Q: The target is the helix-turn-helix domain protein from Spirochaetota. Every structure and every verdict on binding discussed here is computed; none of it was measured in a laboratory.
Target sequence: MNRIVHEQSRLKILVHLSAAEAVSFPELKEALGMTAGNLSIQLKTLEENGYIESEKSFVDNKPRTNLRITEAGRDALVEYLEEMEALLASLKKGNGGRS
Starting nanobody, numbered straight along the chain: QVQLVETGGGLVQAGGSLRLSCVASGGTFSIDNMGWFRQAPGKERDFVAGIILSSGSTYYQDSVKGRFTISRDNAKNTVYLQMNSLKPEDTAVYYCKATLSTGSRYEPSESVWGRGTLVTVSS

Structure prediction before any mutation:
């Protein structure tokens, strides 16, 4: 199980970004109910692993940081979710297995 | 402490050119972005141009697009504003601004302003 993706806050970030084109830092913070400090730490970990990218710009004369999931991040998220789906299936059918 | 000093202002005839410089100095700092703002008499301070230092991406107020160019010189910690085809309405005090990456690269929050340099464009 991917420990980077498995952590609750990072998993929520990846799921949210997978459903969106690009999300600004304030929008992501509000959507997930995270503190700025914690969100920054989790984003740094995800970016260091290549799972997200940040893009800086000016919007309405103010600097903005936008976040998006990378192809590697999408692949890692899908792999994690497939592993969780298999675990859930084993509970329903007795088709057990842990990876 | 980060300090910004603008130079290059002056008096120029309409249609002329000027090049403004903003030198960043002082302590240990990490700058996320820099920009130029201007304030005409009786007006609010308006955005002119900005540059993201990590990507080199540039941004301009519509009224200056095609006439002004923002650039940087990494070796000198300097940002420039090349102003061409100047018009009397460009007359203003031009301020340099730097936004610092204190604490987090995702939420830069601290800004520093220069003291300004006067640009006067005569008709």
């Amino acid at each position: 199980m991917n420990r980077i993706v498995h952590e609750q806050s990072r998993l929520k970030i990846l799921v949210h970004l997978s459903a969106a084109e690009a999300v600004s830092f304030p929008e992501l913070k509000e959507a997930l109910g995270m503190t700025a400090g914690n969100l920054s730490i989790q984003l740094k970990t995800l970016e260091e692993n290549g799972y997200i990218e940040s893009e800086k710009s000016f919007v309405d004369n103010k600097p903005r940081t936008n976040l998006r999931i990378t192809e590697a991040g999408r692949d890692a998220l899908v792999e994690y979710l497939e592993e969780m789906e298999a675990l859930l299936a084993s509970l329903k059918k007795g088709n057990g297995g842990r990876s | 402490q980060v300090q910004l000093v603008e130079t290059g202002g002056g008096l120029v005839q309409a249609g002329g050119s000027l090049r403004l410089s903003c030198v960043a100095s002082g302590g240990t700092f990490s700058i996320d972005n820099m920009g130029w703002f201007r304030q005409a008499p009786g007006k609010e301070r308006d955005f002119v141009a900005g540059i993201i230092l990590s990507s080199g991406s540039t941004y301009y107020q519509d009224s200056v697009k095609g006439r002004f160019t923002i650039s940087r010189d990494n070796a000198k910690n300097t940002v420039y504003l090349q102003m061409n085809s100047l018009k009397p309405e460009d007359t203003a005090v031009y301020y340099c601004k730097a936004t610092l990456s204190t604490g987090s690269r995702y939420e830069p929050s601290e800004s520093v302003w220069g003291r300004g340099t006067l640009v006067t464009v005569s008709s």
The first round makes two swaps: tyrosine 59 to leucine in CDR2 and arginine 105 to glycine in CDR3. Tyr59 lies against the target's Ser57 and Phe58. Arg105 forms a salt bridge with target Glu47, and its backbone hydrogen-bonds to target Lys56. Does the double variant gain or lose affinity for the target?

A: Neither; predicted affinity is about unchanged, so the starting design stays as the parent. Leu59 still meets Phe58 and now reaches target Asn61, while Gly105 keeps the backbone bond to Lys56 but loses the salt bridge. Nearby, the binder's Asn33 and Phe47 let go of Phe58, and Phe47 also leaves Asn61. Perhaps leucine, being apolar too, offsets part of what is lost.

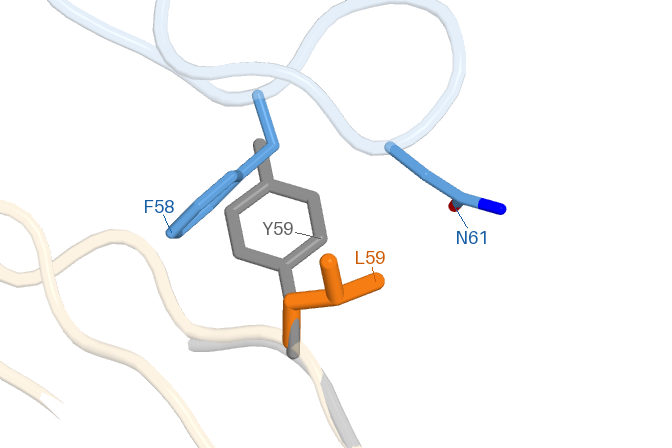
Close-up of tyrosine 59 to leucine, with the old side chain in gray, the new one in orange and the target's Phe58 and Asn61 in blue. Throughout, dashed lines are the polar contacts of just the one model drawn; the text counts only contacts that most of the models share.

Q: The next round carries isoleucine 52 to glutamine and tyrosine 59 to glutamine in CDR2, plus tyrosine 106 to tryptophan and proline 108 to leucine in CDR3. Ile52 covers target Lys56, Ser57 and Phe58, next to Tyr59's patch. Tyr106 reaches into a pocket lined by target Phe25, Ser40, Leu43, Lys44, Glu47, Ser54 and Leu67, and its side chain hydrogen-bonds to Glu47 and to the backbone of Leu43 and Lys44. Pro108 only grazes Lys56 and Thr65. Judge the variant: does binding to the target drop?

A: Yes, it is predicted to drop sharply, and the parent stays. The model finds no dependable placement for this variant, so there are no new contacts to read. One likely factor is that two glutamines put polar groups where apolar side chains had covered Phe58, but the four swaps can't be told apart.

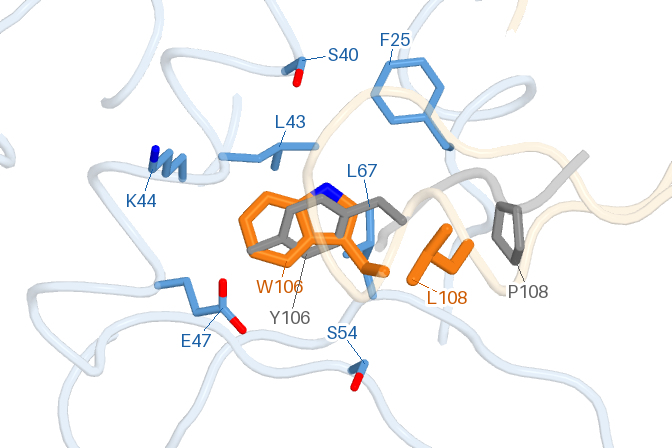
Close-up of tyrosine 106 to tryptophan and proline 108 to leucine, with target Phe25, Ser40, Leu43, Lys44, Glu47, Ser54 and Leu67.

Q: Now asparagine 33 to serine in CDR1, with threonine 99 to lysine and arginine 105 to glutamine in CDR3. Asn33 sits against target Phe58 and Pro63, Thr99 lightly brushes Pro63, and Arg105 has its salt bridge to Glu47 and backbone bond to Lys56. If the binder carried these swaps, would its binding get stronger?

A: No, it would be expected to weaken, and the parent is kept. The predicted pose is too uncertain to say what the new residues touch. Losing the salt bridge is a weak explanation, since glycine 105 lost it too at no clear cost. Lysine 99 may matter more, as it brings a charge up to apolar Pro63.

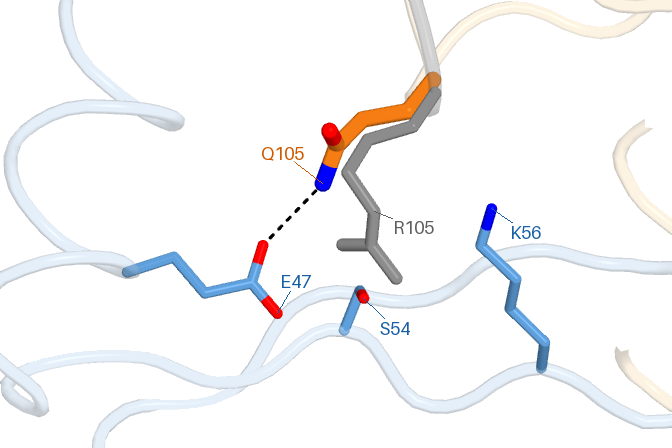
Close-up of arginine 105 to glutamine, with target Glu47, Ser54 and Lys56.

Q: This round has phenylalanine 29 to aspartate in CDR1, serine 57 to asparagine in CDR2 and serine 111 to glutamate in CDR3. None of the three old residues has a lasting contact with the target. How would the swaps change the interaction?

A: They would strengthen it, according to the prediction, and all three are carried forward into a new parent. Yet Asp29, Asn57 and Glu111 don't touch the target steadily either. The contacts leave the gain unexplained, and nothing shows which swap is responsible.

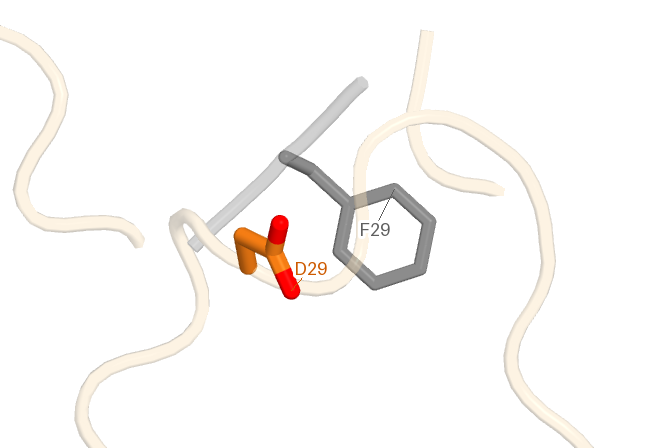
Close-up of phenylalanine 29 to aspartate, where no target residue is near enough to be drawn.

Q: On that parent, glycine 50 to proline and isoleucine 52 to leucine go into CDR2, and proline 108 to lysine into CDR3. Gly50 skims target Phe58, Ile52 covers Lys56, Ser57 and Phe58, and Pro108 grazes Lys56 and Thr65. Does this variant gain or lose affinity?

A: It loses affinity, by a large predicted margin, and the parent is unchanged. No trustworthy pose comes out. Isoleucine to leucine is a mild change on paper; lysine 108 is a likelier problem, because it would bring a positive charge near the target's own Lys56. The round doesn't separate them.

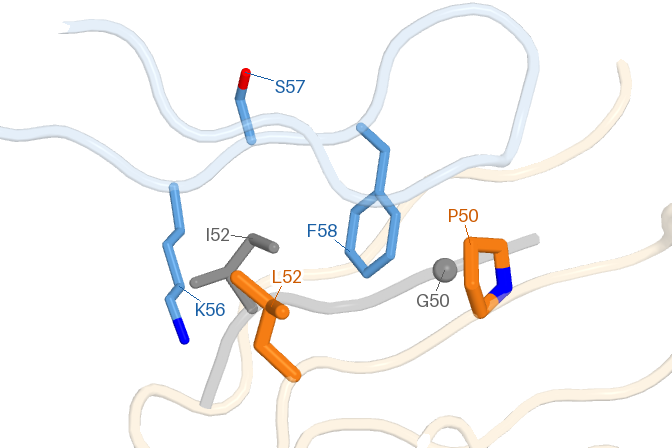
Close-up of isoleucine 52 to leucine and glycine 50 to proline, with target Lys56, Ser57 and Phe58.

Q: Two neighbors in CDR1 change next: aspartate 32 to asparagine and asparagine 33 to tyrosine. Asp32 lies along target Lys56 and forms a salt bridge with it, while Asn33 rests against Phe58 and Pro63. Judge the pair: does binding drop?

A: Yes, the prediction is a steep drop, so neither swap is kept. The modelled complex is not reliable enough to give contacts. Asparagine has no charge to pair with Lys56, which may account for part of the loss; the much bulkier tyrosine beside it could account for the rest.

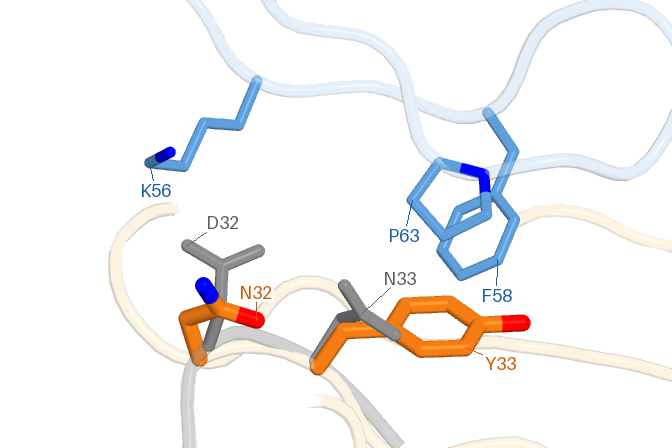
Close-up of asparagine 33 to tyrosine and aspartate 32 to asparagine, laid onto the earlier design's pose, with target Lys56, Phe58 and Pro63.

Q: A round of four: isoleucine 51 to tryptophan, isoleucine 52 to tyrosine and tyrosine 59 to asparagine in CDR2, and serine 104 to glutamine in CDR3. Ile51 barely meets Phe58, Ile52 and Tyr59 cover the Ser57 and Phe58 stretch, and Ser104 hydrogen-bonds to target Ser40. Would binding get stronger?

A: No, it is predicted to weaken a great deal, and the parent stands. Again the model offers no firm pose. Two much larger side chains at 51 and 52 may not fit where isoleucines sat, though asparagine 59 and glutamine 104 could be just as much to blame.

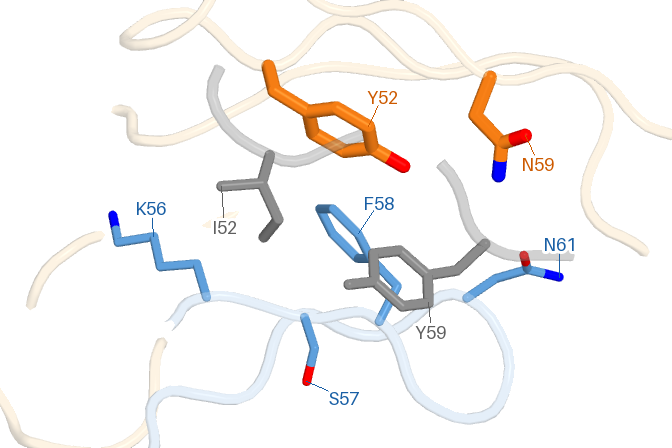
Close-up of isoleucine 52 to tyrosine and tyrosine 59 to asparagine, with target Lys56, Ser57, Phe58 and Asn61.

Q: Here aspartate 32 becomes serine in CDR1, tyrosine 59 becomes histidine in CDR2 and tyrosine 106 becomes phenylalanine in CDR3. Asp32 holds Lys56, Tyr59 covers Ser57 and Phe58, and Tyr106 fills its pocket while its side chain hydrogen-bonds to Glu47 and to the backbone of Leu43 and Lys44. How would this change the interaction?

A: It would weaken it badly, by the prediction, so the parent carries on. The new contacts can't be read with any confidence. Phenylalanine keeps the ring but lacks the hydroxyl, so it can't make Tyr106's side-chain hydrogen bonds. Serine 32 also gives up the charge facing Lys56, and the round can't weigh one loss against the other.

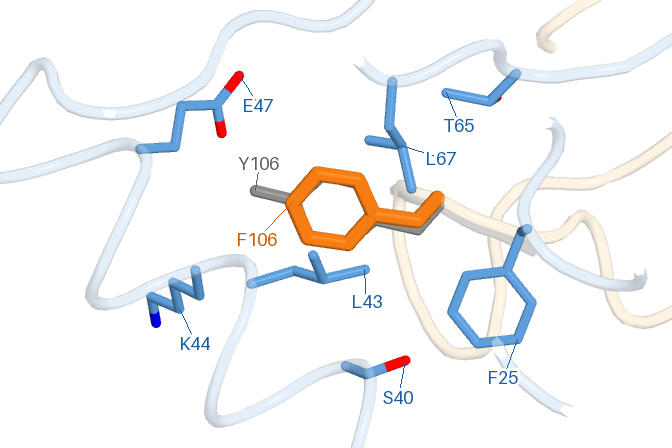
Close-up of tyrosine 106 to phenylalanine, with target Phe25, Ser40, Leu43, Lys44, Glu47, Thr65 and Leu67.

Q: Next come aspartate 32 to asparagine in CDR1, with glycine 50 to arginine and tyrosine 59 to asparagine in CDR2. Asp32 has its salt bridge to Lys56, Gly50 only skims Phe58, and Tyr59 lies on Ser57 and Phe58. Does the variant gain or lose affinity?

A: It loses affinity, with a large predicted fall, and the parent remains. No settled pose emerges. Arginine 50 adds positive charge while asparagine 32 removes negative charge, a poor trade near Lys56. That is only an inference, and losing the aromatic ring at 59 may hurt as well.

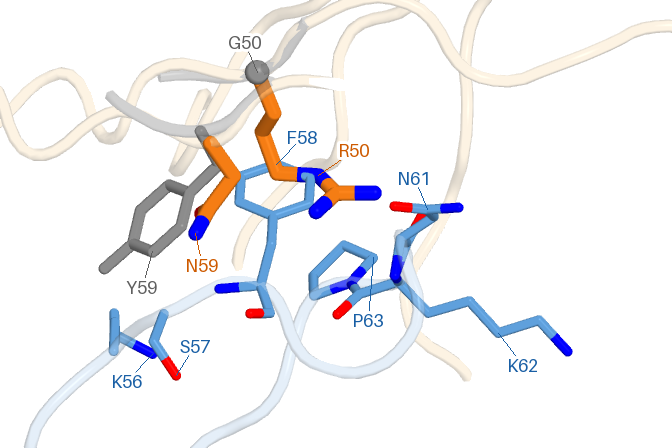
Close-up of tyrosine 59 to asparagine and glycine 50 to arginine, laid onto the earlier design's pose, with target Lys56, Ser57, Phe58, Asn61, Lys62 and Pro63.

Q: This time asparagine 33 to alanine in CDR1 joins serine 54 to aspartate in CDR2. Asn33 sits against Phe58 and Pro63; Ser54 comes just within reach of Lys56. Judge the variant: does binding drop?

A: Yes, and the predicted drop is large, so the parent is retained. An acid near Lys56 looks favorable on charge alone, so the result is a warning against relying on that rule. Alanine is smaller than asparagine and may cover less of Phe58 and Pro63, but without a dependable pose the cause stays open.

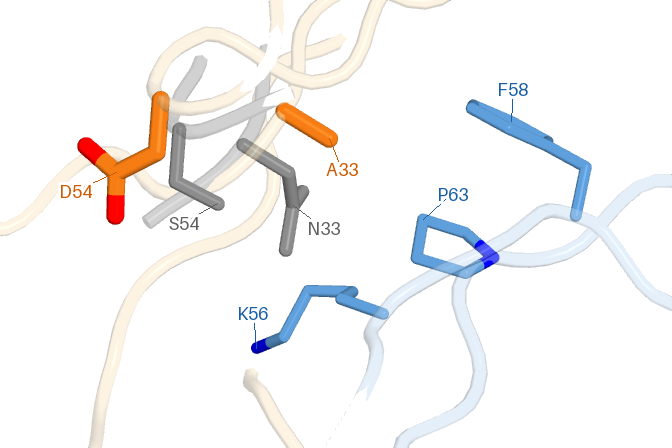
Close-up of asparagine 33 to alanine and serine 54 to aspartate, with target Lys56, Phe58 and Pro63.

Q: Two adjacent CDR3 residues change: serine 104 to asparagine and arginine 105 to proline. Ser104 hydrogen-bonds to Ser40, and Arg105 offers the salt bridge to Glu47 and the backbone bond to Lys56. If the binder carried both, would its binding get stronger?

A: Yes, it is predicted to get stronger, and both swaps pass into the new parent. Asn104 keeps the hydrogen bond to Ser40, and Pro105 keeps the backbone bond to Lys56 without the salt bridge. Proline is rigid, so it may hold the loop in a suitable shape, though asparagine could share the credit.

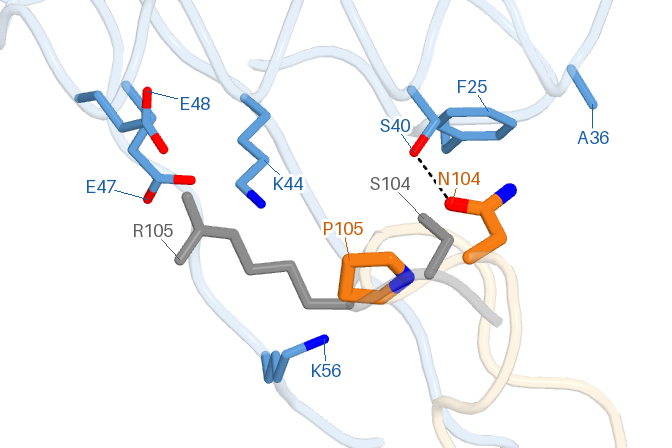
Close-up of arginine 105 to proline and serine 104 to asparagine, with target Phe25, Ala36, Ser40, Lys44, Glu47, Glu48 and Lys56.

Q: From this parent, aspartate 32 goes to phenylalanine in CDR1, while glycine 50 goes to tyrosine and isoleucine 52 to aspartate in CDR2. Asp32 pairs with Lys56, Gly50 skims Phe58, and Ile52 covers Lys56, Ser57 and Phe58. How would that change the interaction?

A: It would weaken it heavily, by the prediction, and the parent is untouched. The pose is too doubtful for contacts to be listed. In effect an acid moves from position 32 to 52, which may cost apolar cover over Phe58 without restoring the original pairing with Lys56.

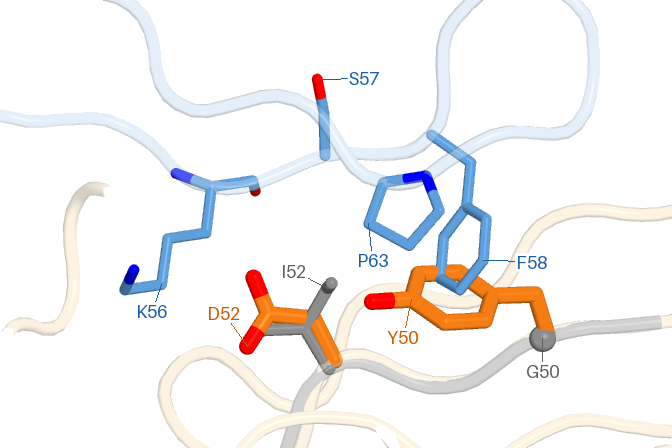
Close-up of isoleucine 52 to aspartate and glycine 50 to tyrosine, laid onto the earlier design's pose, with target Lys56, Ser57, Phe58 and Pro63.

Q: Four swaps follow: aspartate 32 to glycine and asparagine 33 to leucine in CDR1, isoleucine 51 to leucine in CDR2, and tyrosine 106 to aspartate in CDR3. Asp32 holds Lys56, Asn33 meets Phe58 and Pro63, Ile51 barely meets Phe58, and Tyr106 fills its pocket. Does the variant gain or lose affinity?

A: It loses affinity, again by a wide predicted margin, so none of the four is adopted. The model can't place it convincingly. Aspartate is small and charged, and so is a poor stand-in for an aromatic ring among Phe25, Leu43 and Leu67. Glycine 32 drops the charge for Lys56 as well, so the blame may be shared.

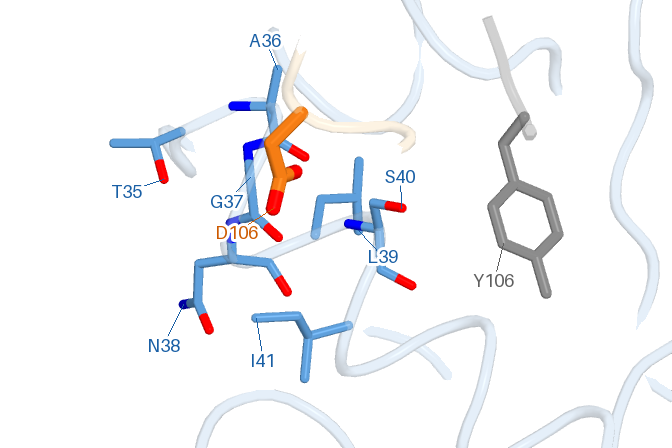
Close-up of tyrosine 106 to aspartate, laid onto the earlier design's pose, with target Thr35, Ala36, Gly37, Asn38, Leu39, Ser40 and Ile41.

Q: Another four: glycine 50 to threonine and leucine 53 to isoleucine in CDR2, threonine 99 to tyrosine and proline 108 to valine in CDR3. Gly50 skims Phe58, Leu53 has no steady contact, Thr99 brushes Pro63, and Pro108 grazes Lys56 and Thr65. Judge the variant: does binding drop?

A: No, it is predicted to climb, and all four become part of the parent. Thr50 now rests on Phe58, Tyr99 covers Phe58 and Pro63, and Val108 meets Pro63; Ile53 still touches nothing steadily. In exchange, Asn33 eases off Pro63, Ile52 leaves Phe58 and Asn104 loses its bond to Ser40. The added cover over Phe58 and Pro63 probably outweighs this, but no single swap is isolated.

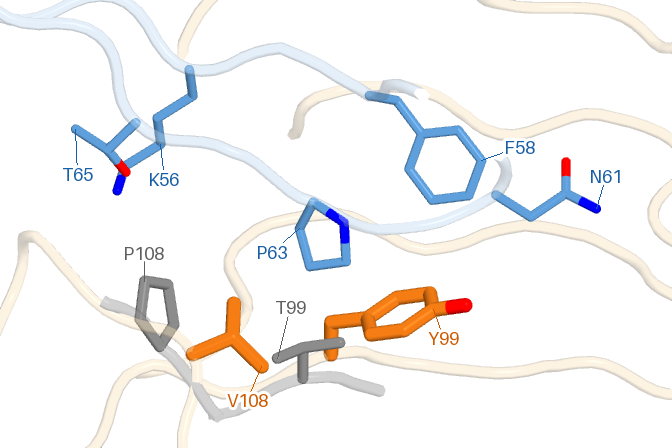
Close-up of threonine 99 to tyrosine and proline 108 to valine, with target Lys56, Phe58, Asn61, Pro63 and Thr65.

Q: On the updated parent, try asparagine 33 to alanine in CDR1, tyrosine 59 to phenylalanine in CDR2 and serine 109 to isoleucine in CDR3. Asn33 now only grazes Phe58 and Pro63, Tyr59 lies on Ser57 and Phe58, and Ser109 has no steady contact. Would binding get stronger?

A: No, it is predicted to weaken, and the parent holds. Phe59 keeps both of Tyr59's contacts, Ala33 just touches Pro63, and Ile109 meets nothing. Tyr99 even gains a side-chain hydrogen bond to the backbone of Asn61 and a contact with Lys62, and Asn104 settles on Ser40, while Ile52 leaves Ser57. On balance, these contacts don't explain the loss.

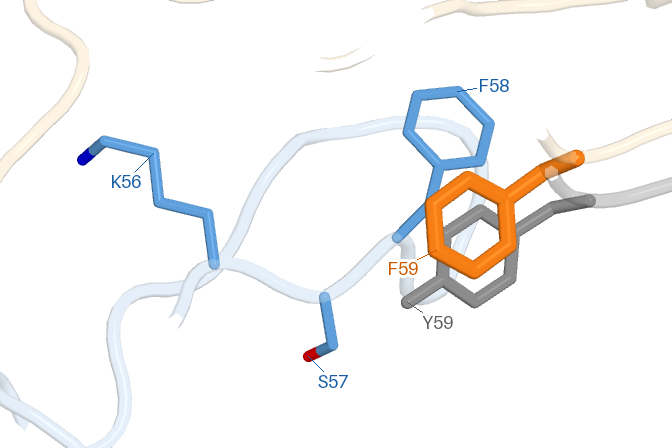
Close-up of tyrosine 59 to phenylalanine, with target Lys56, Ser57 and Phe58.

Q: Two CDR3 swaps now: proline 105 to tyrosine and glutamate 107 to arginine. Pro105 gives the backbone bond to Lys56, and Glu107 lies against target Phe25. How would they change the interaction?

A: They would weaken it severely, by the prediction, and the parent keeps Pro105 and Glu107. No pose is firm enough to show where the new side chains go. Arginine reverses the charge at 107 on a target face that includes Lys44 and Lys56, a plausible source of repulsion; losing the rigid proline may add to it.

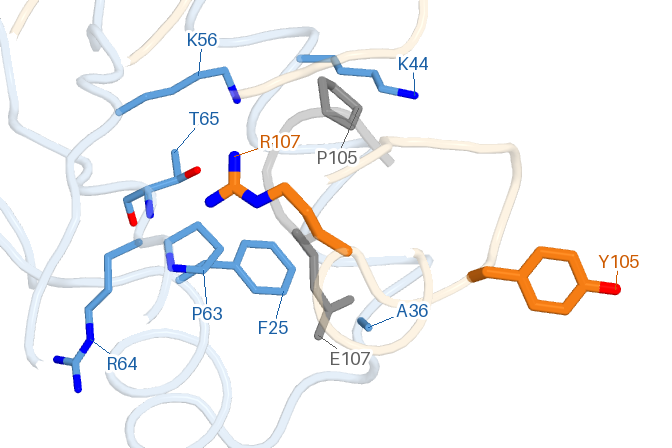
Close-up of glutamate 107 to arginine and proline 105 to tyrosine, laid onto the earlier design's pose, with target Phe25, Ala36, Lys44, Lys56, Pro63, Arg64 and Thr65.

Q: This round sets serine 30 to arginine in CDR1 beside serine 101 to isoleucine and threonine 102 to aspartate in CDR3. Ser101 barely reaches Lys56; the other two touch nothing steadily. Does the variant gain or lose affinity?

A: It gains affinity, by the prediction, and the three swaps are carried forward. None of the new side chains holds the target steadily. Instead, the backbone of the binder's Gly103 now hydrogen-bonds to Lys44, and Asn104 rests on Ser40. The swaps may act indirectly, through the shape of the CDR3 loop, but that is a guess.

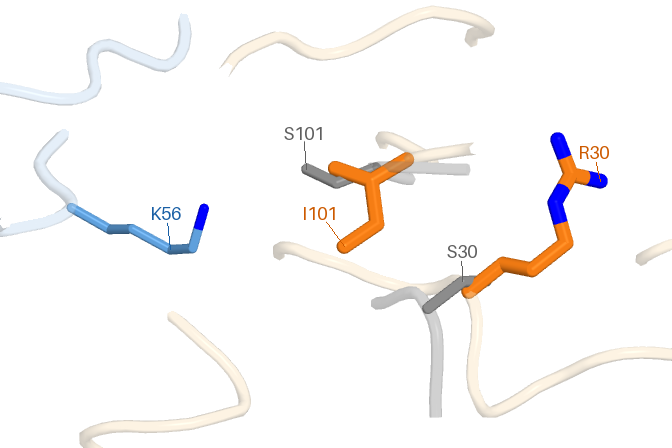
Close-up of serine 101 to isoleucine and serine 30 to arginine, with target Lys56.

Q: Which design is the overall best, and how does it compare with the start?

A: It is the parent left by that round, predicted to bind far better than the starting nanobody, with a confidently modelled interface. Whether it binds in reality is unknown.
Best design: QVQLVETGGGLVQAGGSLRLSCVASGGTDRIDNMGWFRQAPGKERDFVATIIISSGNTYYQDSVKGRFTISRDNAKNTVYLQMNSLKPEDTAVYYCKAYLIDGNPYEVSEEVWGRGTLVTVSS

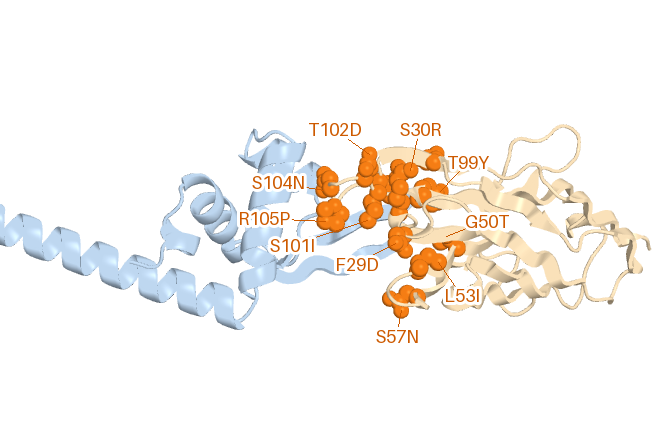
The whole complex, with the target in pale blue, the binder in pale orange and the side chains that differ from the start as orange spheres.

Q: What, then, does this target want from a binder?

A: The predictions favor a tyrosine at 106, whose ring fills the pocket around Phe25, Leu43 and Leu67 while its hydroxyl serves the hydrogen bonds. Tryptophan, phenylalanine and aspartate there all came in rounds that fell sharply, though always with other swaps. They also favor an acid at 32 to pair with Lys56; every replacement tried sat in a failing group.

Phe58 and Pro63 want apolar or aromatic cover. Isoleucine suits 52, and tyrosine 99, threonine 50 and valine 108 arrived together in a gain. Position 59 looks more forgiving: leucine came through about level, while the polar replacements appeared only in steep losses. Asn33 is best left alone, although its own contact is faint by the end.

At 105, the backbone bond to Lys56 survives in glycine and proline alike, so the salt bridge to Glu47 seems dispensable, and proline is the favored choice. Asparagine suits 104, and glutamate 107 is worth keeping against Phe25.

The things to avoid are added positive charge near Lys56, as with lysine 108 or arginine 50, and polar groups over Phe58. These cautions rest on grouped swaps, so they are leanings rather than rules. Residues away from the interface deserve attention too, since two of the gains came with swaps that make no steady contact of their own.